Student: The target is an RNase NYN domain-containing protein from Sulfitobacter: MKPNLLIDGSNVLFWVGNKPQADIPALVTRALVARRFIPAVYFDNSIFLHMQQDLIDQLATLAHVVIAPAGTPADALLLEASGQGRRQIVSNDRFRAWRTQHPALQAKWLVTGRIEKGGRASFSKKLKPALL

The starting binder is a nanobody, numbered sequentially along its chain: QVQLVESGGGLVQAGGSLRLSCAASGRTSGTSAMGWFRRAPGKEREFVATINWSRGSTFYTDSVKGRFTISRDHAKNTVSLQMNSLRPEDTAVYYCAALPVYVVNAWPEDVDYWGQGTRVTVSA

Computed backbone of the complex, before any changes:
């Protein structure tokens, strides 16, 4: 199945405490799968410093997992895969450094979120419902 | 351009083993991962295994986990698939694949270059 939602895994990694928390990408991904999305999760090559292989493998059972090669920012892959907003990106990053290369980038393509005090992921109202 | 040539397919009885090999040639600098896919009769091409070319990290589809082992050899520019405890449902044409970006659980759309395929038949 083709992904219909993109997750900025490197950003999501930091949603709790502004520090890398290796279990948060899977938590966010499960929440979106439960809402019937087919997500693709993108990481910078540096993800290997923050997540052990078994956690990456577990995430790959839930979603399409893409790891950028060294020297290629995951943001570049994410913005290209978005297809000019055809697929929304879950991230708290506004991608300001990328506006020159992607001048059509619109805020409605970007879905922010957080982890609530009960441990559930929540997302901004910009998140469009998954298509059946 | 990358050219991929598979070898090692054949006929084997259930419970047996085969080792597939895939030689890569040409400009391989743009390849971040290699993998194996298979197409069983009447089915679509499905993911079997990937290996990160530089790090050697591996991932397998559930039905082959523990039985198949993907490996790479930088000196020979090859990727291999050791297939143990073969079952009739493993019968398929096996394709070597080269990926420009490491996708852990790759789909056919992630593949830049395909091999021609090598047939594996597992008899009961």
């Amino acid at each position: 199945m083709k992904p219909n939602l993109l997750i900025d895994g490197s950003n999501v990694l930091f949603w709790v405490g502004n520090k890398p928390q290796a279990d948060i990408p899977a938590l966010v991904t499960r929440a979106l799968v439960a809402r019937r999305f087919i997500p693709a999760v993108y990481f910078d090559n540096s993800i290997f410093l923050h997540m052990q292989q078994d956690l990456i493998d577990q995430l790959a059972t839930l979603a399409h997992v893409v790891i950028a090669p060294a020297g290629t920012p995951a943001d570049a892959l994410l913005l290209e895969a978005s297809g000019q907003g055809r697929r929304q990106i879950v991230s708290n990053d506004r991608f300001r450094a990328w506006r020159t290369q992607h001048p059509a980038l619109q805020a409605k393509w970007l879905v922010t979120g957080r982890i609530e005090k009960g441990g559930r992921a929540s997302f901004s109202k910009k998140l469009k419902p998954a298509l059946l | 351009q990358v050219q991929l040539v598979e070898s090692g397919g054949g006929l084997v009885q259930a419970g047996g083993s085969l080792r597939l090999s895939c030689a890569a040639s040409g400009r391989t600098s743009g390849t971040s991962a290699m993998g194996w896919f298979r197409r069983a009769p009447g089915k679509e091409r499905e993911f079997v295994a990937t290996i990160n070319w530089s790090r050697g990290s591996t991932f397998y589809t559930d039905s082959v986990k523990g039985r198949f082992t993907i490996s790479r050899d930088h000196a020979k520019n090859t990727v291999s698939l050791q297939m143990n405890s073969l079952r009739p449902e493993d019968t398929a044409v096996y394709y070597c694949a080269a990926l420009p970006v490491y996708v852990v659980n790759a789909w056919p759309e992630d593949v830049d270059y395909w091999g021609q395929g090598t047939r594996v038949t597992v008899s009961a």

Tutor: All structures and binding effects here are computed, and only experiments could confirm them.

Student: The binder's Ser57 hydrogen-bonds to target Gln53, while its Tyr102 touches target Phe48 and Ile67 and pairs backbones with the latter. Does S57P with Y102L damage the interface?

Tutor: Yes, binding is predicted to suffer, so the starting design remains the parent. Leu102 keeps both links to Ile67. Pro57 trades the hydrogen bond for contact with Phe48, and the binder's Phe59 shifts from target Asp57 and Ala60 to Phe48. Rigid proline may distort the CDR2 loop, but either swap could be responsible.

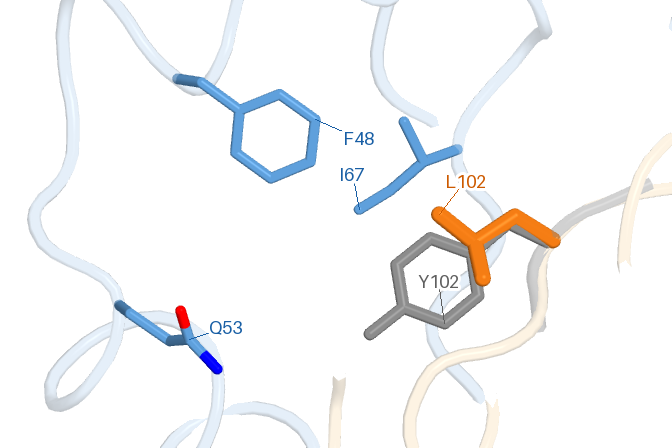
Y102L near target Phe48, Gln53 and Ile67, with the old side chain gray, the new one orange and the target blue. Throughout, dashed lines are the polar contacts of just the one model drawn; some don't hold up in repeat predictions, and the text doesn't count them.

Student: In CDR3, Val104 touches target Ala60 and Val65, and Trp107 lies against target Met1, Lys2, Pro3 and His64. Can the variant with V104L and W107I out-bind the parent?

Tutor: Yes, it is predicted to, and it becomes the parent. Leu104 keeps a backbone hydrogen bond to Val65 and also reaches target Ile56 and Ile67, while Ile107 touches only Lys2. The hydrogen bonds from binder Ser57 and Asp110 disappear. Leucine may better fill the hydrophobic space between helix and strand, though neither swap can take the credit alone.

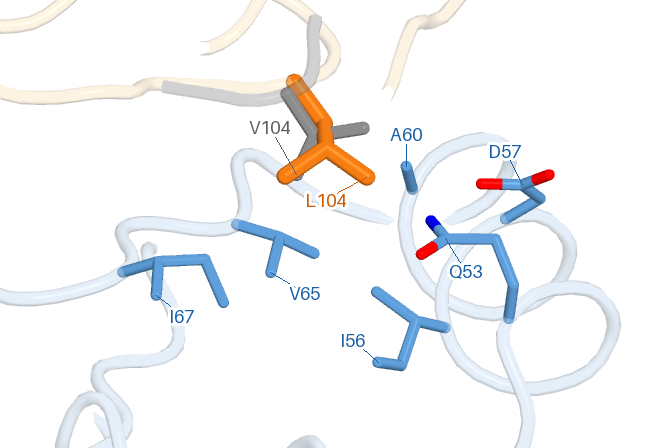
V104L among target Gln53, Ile56, Asp57, Ala60, Val65 and Ile67.

Student: With Ile107 resting on target Lys2, does binding rise after I107N?

Tutor: No, predicted binding falls. Asn107 gives up Lys2 and hydrogen-bonds to the backbone of target Met1. A bond that competes with water may be worth less than nonpolar contact with lysine's carbon chain.

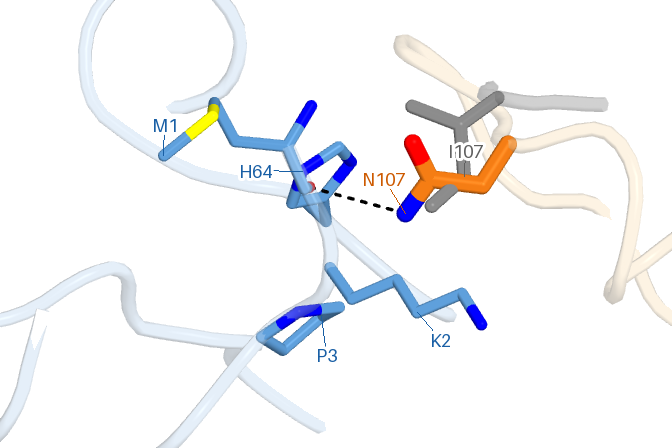
I107N beside target Met1, Lys2, Pro3 and His64.

Student: I'm thinking about Y102L alone, now that Tyr102 contacts only target Ile67. Worth it?

Tutor: Probably, yes. A gain is predicted, and Leu102 is carried forward. It preserves the packing and backbone bond with Ile67. The binder's Ser57 settles against target Gln53, but its Leu104 loses some packing, so the contacts don't readily explain the gain. The result does cast suspicion on proline in the earlier pairing.

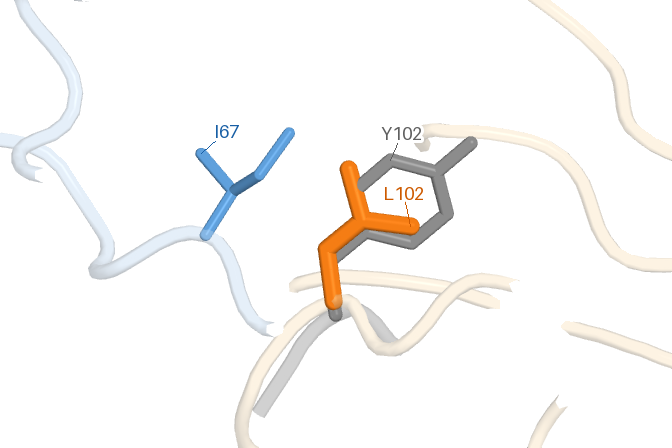
Y102L next to target Ile67.

Student: Val101 touches target Pro69 and Leu77, and the Leu104 side chain touches target Ala60. Is binding better after V101I with L104I, or not?

Tutor: It's predicted to be worse. Ile101 loses Pro69, and although Ile104 adds packing with target Val65, the binder's Phe59 leaves target Asp57 and Ala60 for Gln53. Isoleucine's different shape at either position may shift how the loops sit.

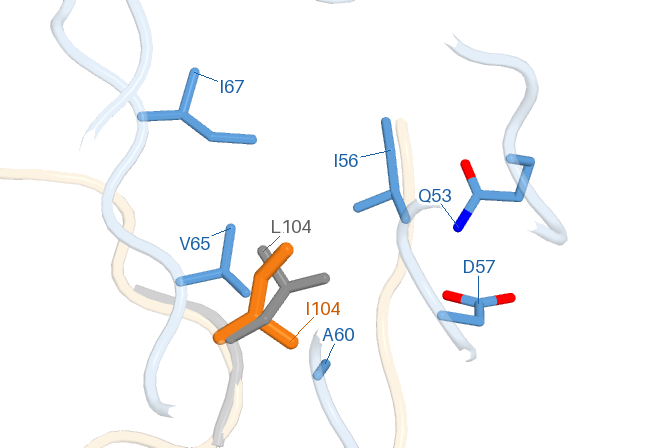
L104I among target Gln53, Ile56, Asp57, Ala60, Val65 and Ile67.

Student: Arg55 leans on target Phe48, and Val103 on target Val66. Would R55V with V103G harm the interface?

Tutor: Yes, binding is expected to suffer badly. The variant has no reliable bound arrangement, so its contacts are unknown. Both swaps remove packing surface, and glycine may loosen the segment that pairs with the target's strand.

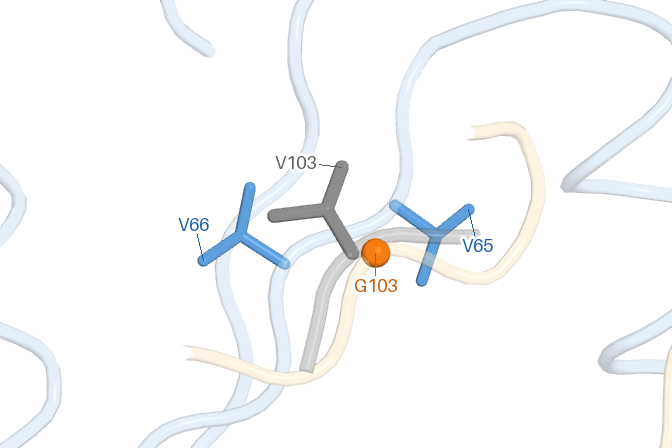
V103G beside target Val65 and Val66.

Student: Thr58 grazes target Asp57. Asn105 hydrogen-bonds to the backbone of target Ala60 and has a backbone hydrogen bond with His64. Can T58N with N105Y beat the parent?

Tutor: No, it falls far short in the predictions, which cannot place it with confidence. Tyrosine may be too bulky for asparagine's polar niche, though the other swap could contribute.

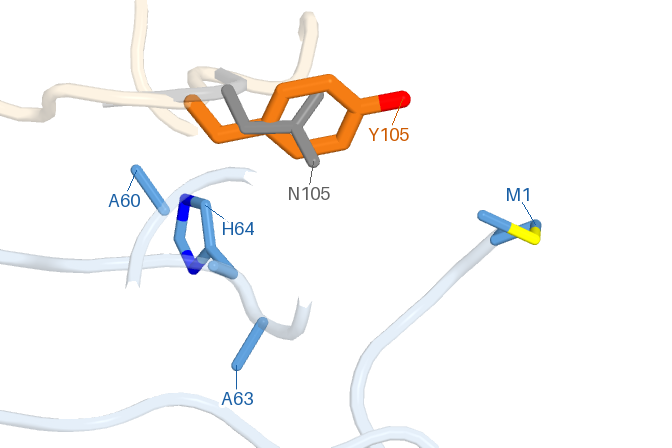
N105Y near target Met1, Ala60, Ala63 and His64.

Student: The binder's Trp53 has no lasting target contact, and Leu104 sits against target Ala60. Does binding rise after W53V with L104I?

Tutor: No, computed binding falls steeply. Val53 makes no lasting contact either. As before, Ile104 adds packing with target Val65 while binder Phe59 leaves Asp57 and Ala60, suggesting that isoleucine causes this shift. Trp53 might also support the binder's own loops.

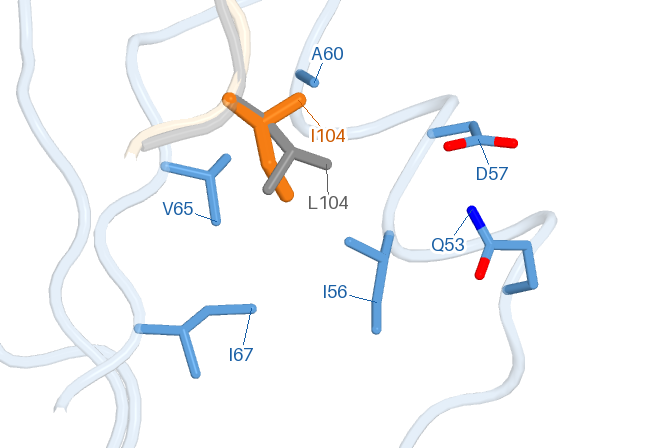
L104I with target Gln53, Ile56, Asp57, Ala60, Val65 and Ile67.

Student: Arg55 contacts target Phe48, and Phe59 covers target Asp57 and Ala60. Is R55K with F59L worth making?

Tutor: Probably not; binding is predicted to fall sharply, and no dependable complex emerges. The swaps preserve charge and hydrophobicity, so the flat shape of arginine's tip or phenylalanine's ring may matter.

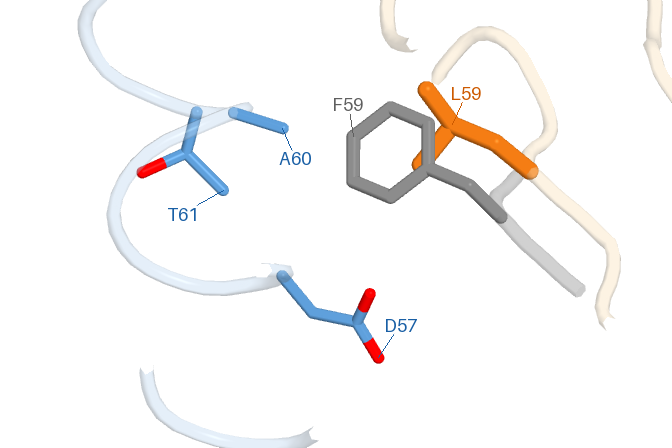
F59L against target Asp57, Ala60 and Thr61.

Student: Neither Pro100 nor Glu109 in the binder consistently touches the target. Is binding better after P100L with E109Q?

Tutor: Better, yes, by prediction, and both swaps join the parent. Leu100 just brushes target Pro69, Gln109 has no regular partner, and binder Leu104 regains packing with target Val65. These small changes explain little. A freer backbone or the loss of a negative charge might help CDR3 settle.

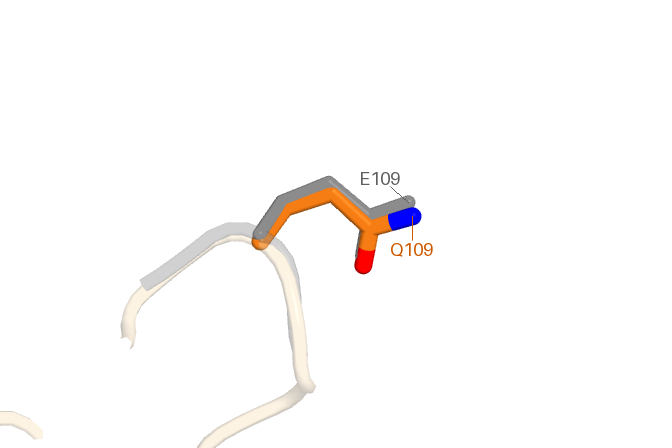
E109Q, with no target residue close enough to draw.

Student: Leu104 now touches target Ala60 and Val65, and Asn105 bonds to Ala60 and His64. Does L104V with N105I damage the interface?

Tutor: Yes, modelled binding suffers greatly. Val104 keeps the backbone bond and reaches target Ile56, but Ile105 merely rests on Ala60, without asparagine's hydrogen bonds. Binder Val103 also loses target Val66. The missing polar anchor is a plausible cause, though it isn't isolated.

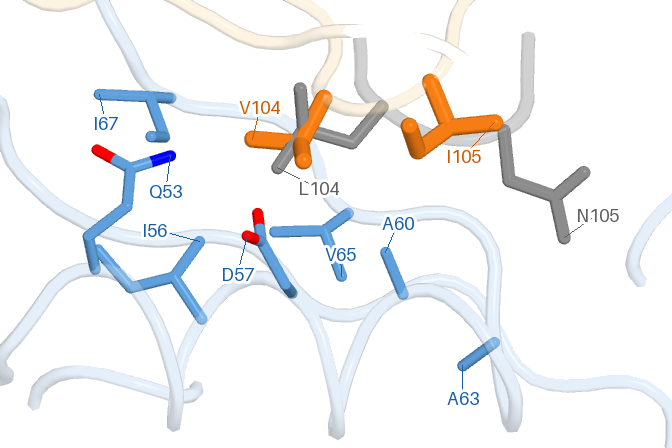
L104V and N105I near target Ile56, Ala60, Ala63 and Val65.

Student: Ser32 in CDR1 skims target Pro69, and Val103 meets target Val66. Can S32K with V103L out-bind the parent?

Tutor: No, it is predicted to fall far short, with its placement left uncertain. Both side chains grow, and either might crowd the edge of the target's strand.

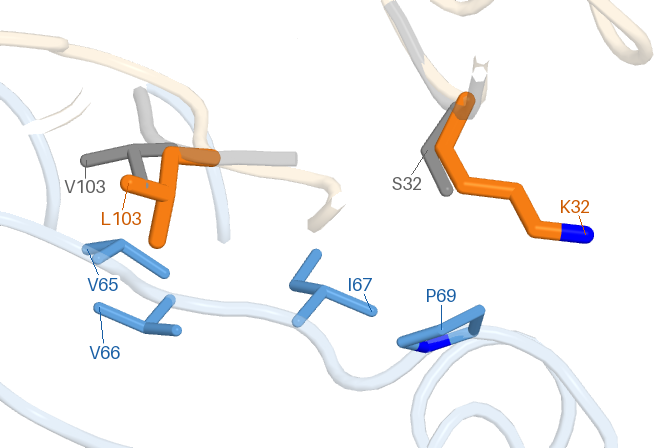
V103L and S32K laid onto the parent's pose, near target Val65, Val66, Ile67 and Pro69.

Student: In this parent, Ser57 both touches and hydrogen-bonds to target Gln53. Does binding rise after S57K?

Tutor: No, it is expected to fall. Lys57 still touches Gln53, but the hydrogen bond is gone. Serine's short reach probably puts its hydroxyl at a suitable distance from the glutamine amide, which lysine overshoots.

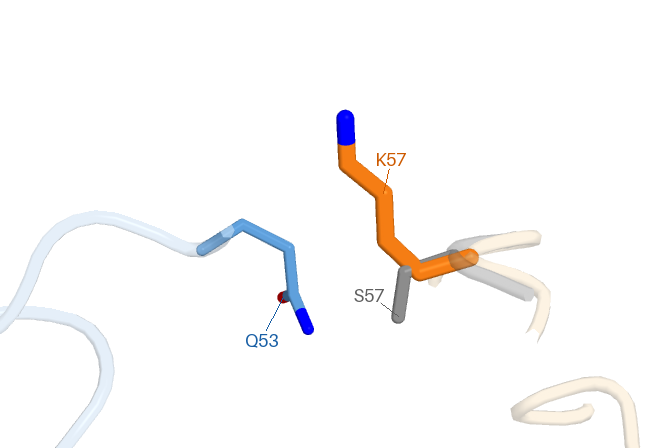
S57K beside target Gln53.

Student: Arg55 lies on target Phe48, and Leu102 on target Ile67. Would R55G with L102Y be worthwhile?

Tutor: Probably not; a large loss is predicted. Tyr102 keeps both links to Ile67, while Gly55 loses hold of the target. Tyrosine already trails leucine in an earlier parent, and uncovering the Phe48 ring probably adds to the cost.

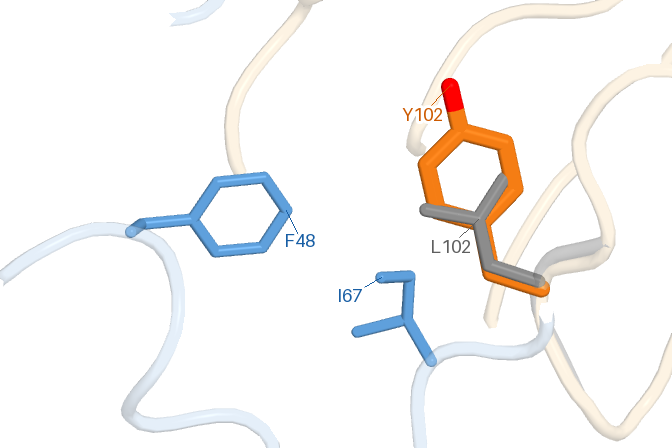
L102Y near target Phe48 and Ile67.

Student: Ile107 still contacts target Lys2. Is binding better after I107R, or not?

Tutor: It's far worse in the predictions. Arg107 leaves Lys2 for target Pro3 and His64. A positive charge may be unwelcome near lysine, and as with asparagine, the nonpolar contact there is lost.

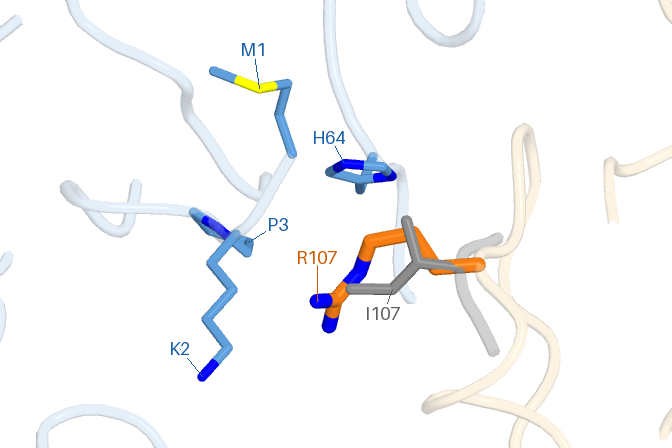
I107R beside target Met1, Lys2, Pro3 and His64.

Student: Leu102 touches target Ile67, and Leu104 touches target Ala60 and Val65. Does L102F with L104Y hurt the interface?

Tutor: Yes, predicted binding suffers severely. Phe102 holds on to Ile67, and Tyr104 adds target Ile56, Ile67 and a hydrogen bond to Gln53. However, binder Asn105 loses its bond to Ala60, and Phe59 loses target Asp57. The rings may gain their contacts by displacing their neighbours.

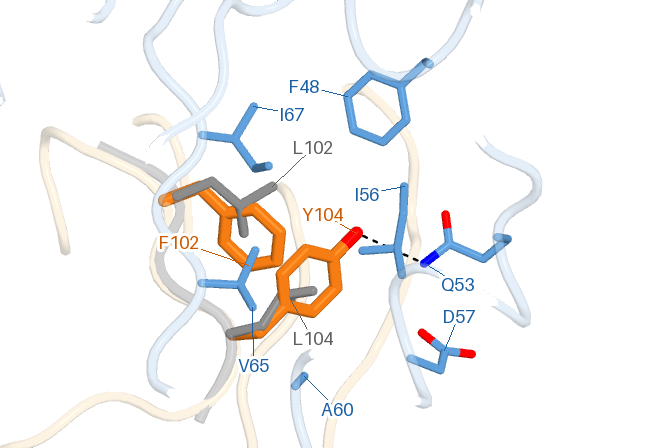
L104Y and L102F among target Phe48, Gln53, Ile56, Ala60, Val65 and Ile67.

Student: With Leu102 on target Ile67 and Asn105 bonded to target Ala60 and His64, can L102W with N105L outdo the parent?

Tutor: No, its computed binding falls far short. Trp102 retains the Ile67 links, but Leu105 only grazes Ala60 and His64. Leucine is about asparagine's size yet lacks its amide, which again suggests a need for hydrogen bonding. Tryptophan's bulk may also cost something.

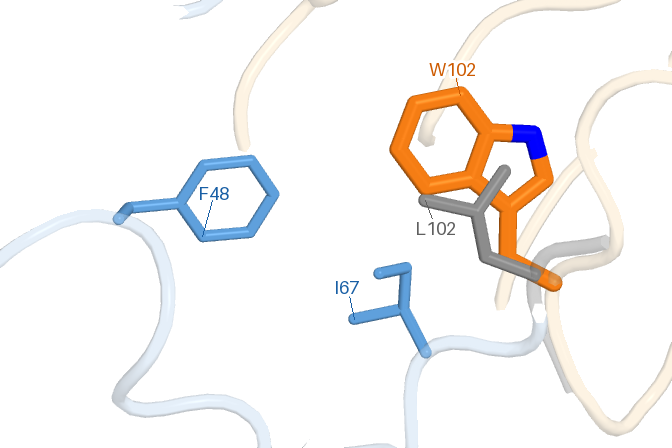
L102W near target Phe48 and Ile67.

Student: Phe59 spans target Asp57, Ala60 and Thr61, and Val103 touches target Val66. Does binding rise after F59R with V103F?

Tutor: No, it is predicted to plunge, and no trustworthy structure shows the new contacts. Arginine may replace the ring poorly despite the nearby aspartate, or phenylalanine may not fit beside Val66.

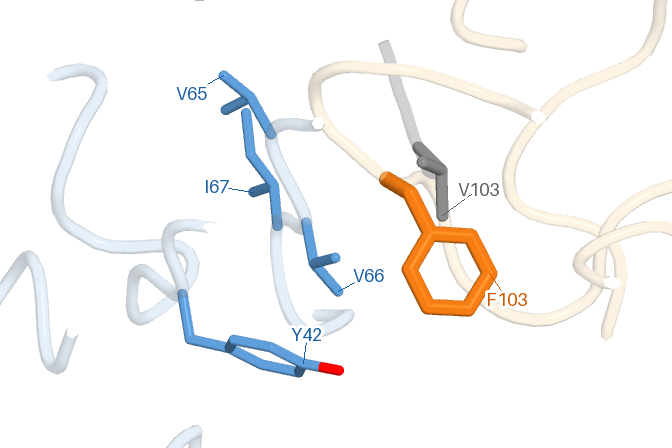
V103F laid onto the parent's pose, near target Tyr42, Val65, Val66 and Ile67.

Student: Which design comes out best?

Tutor: The one carrying P100L, Y102L, V104L, W107I and E109Q, predicted to bind far better than the start through a confidently modelled interface: QVQLVESGGGLVQAGGSLRLSCAASGRTSGTSAMGWFRRAPGKEREFVATINWSRGSTFYTDSVKGRFTISRDHAKNTVSLQMNSLRPEDTAVYYCAALLVLVLNAIPQDVDYWGQGTRVTVSA

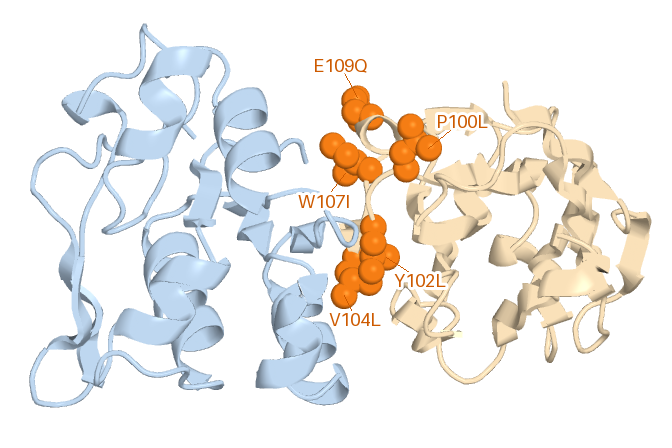
The final complex, with the target pale blue, the binder pale orange and the changed side chains as orange spheres.

Student: So what does this target want from a binder?

Tutor: The predictions favor a CDR3 that pairs backbones with target Val65 and Ile67 and carries moderately sized aliphatic side chains: leucine at 102 and 104, valine at 101 and 103, and isoleucine at 107 against target Lys2. Asn105 supplies a polar anchor to the backbone of target Ala60. Leu100 and Gln109 are favored as a pair, perhaps indirectly.

In CDR2, they favor keeping Arg55 on target Phe48, a small hydrogen-bonding Ser57 at target Gln53, and the Phe59 ring on the helix around target Ala60.

Single swaps argue against lysine at 57, tyrosine at 102, and asparagine or arginine at 107. Paired swaps warn, less conclusively, against resizing Val103, placing isoleucine or tyrosine at 104, and replacing Arg55, Phe59 or Asn105.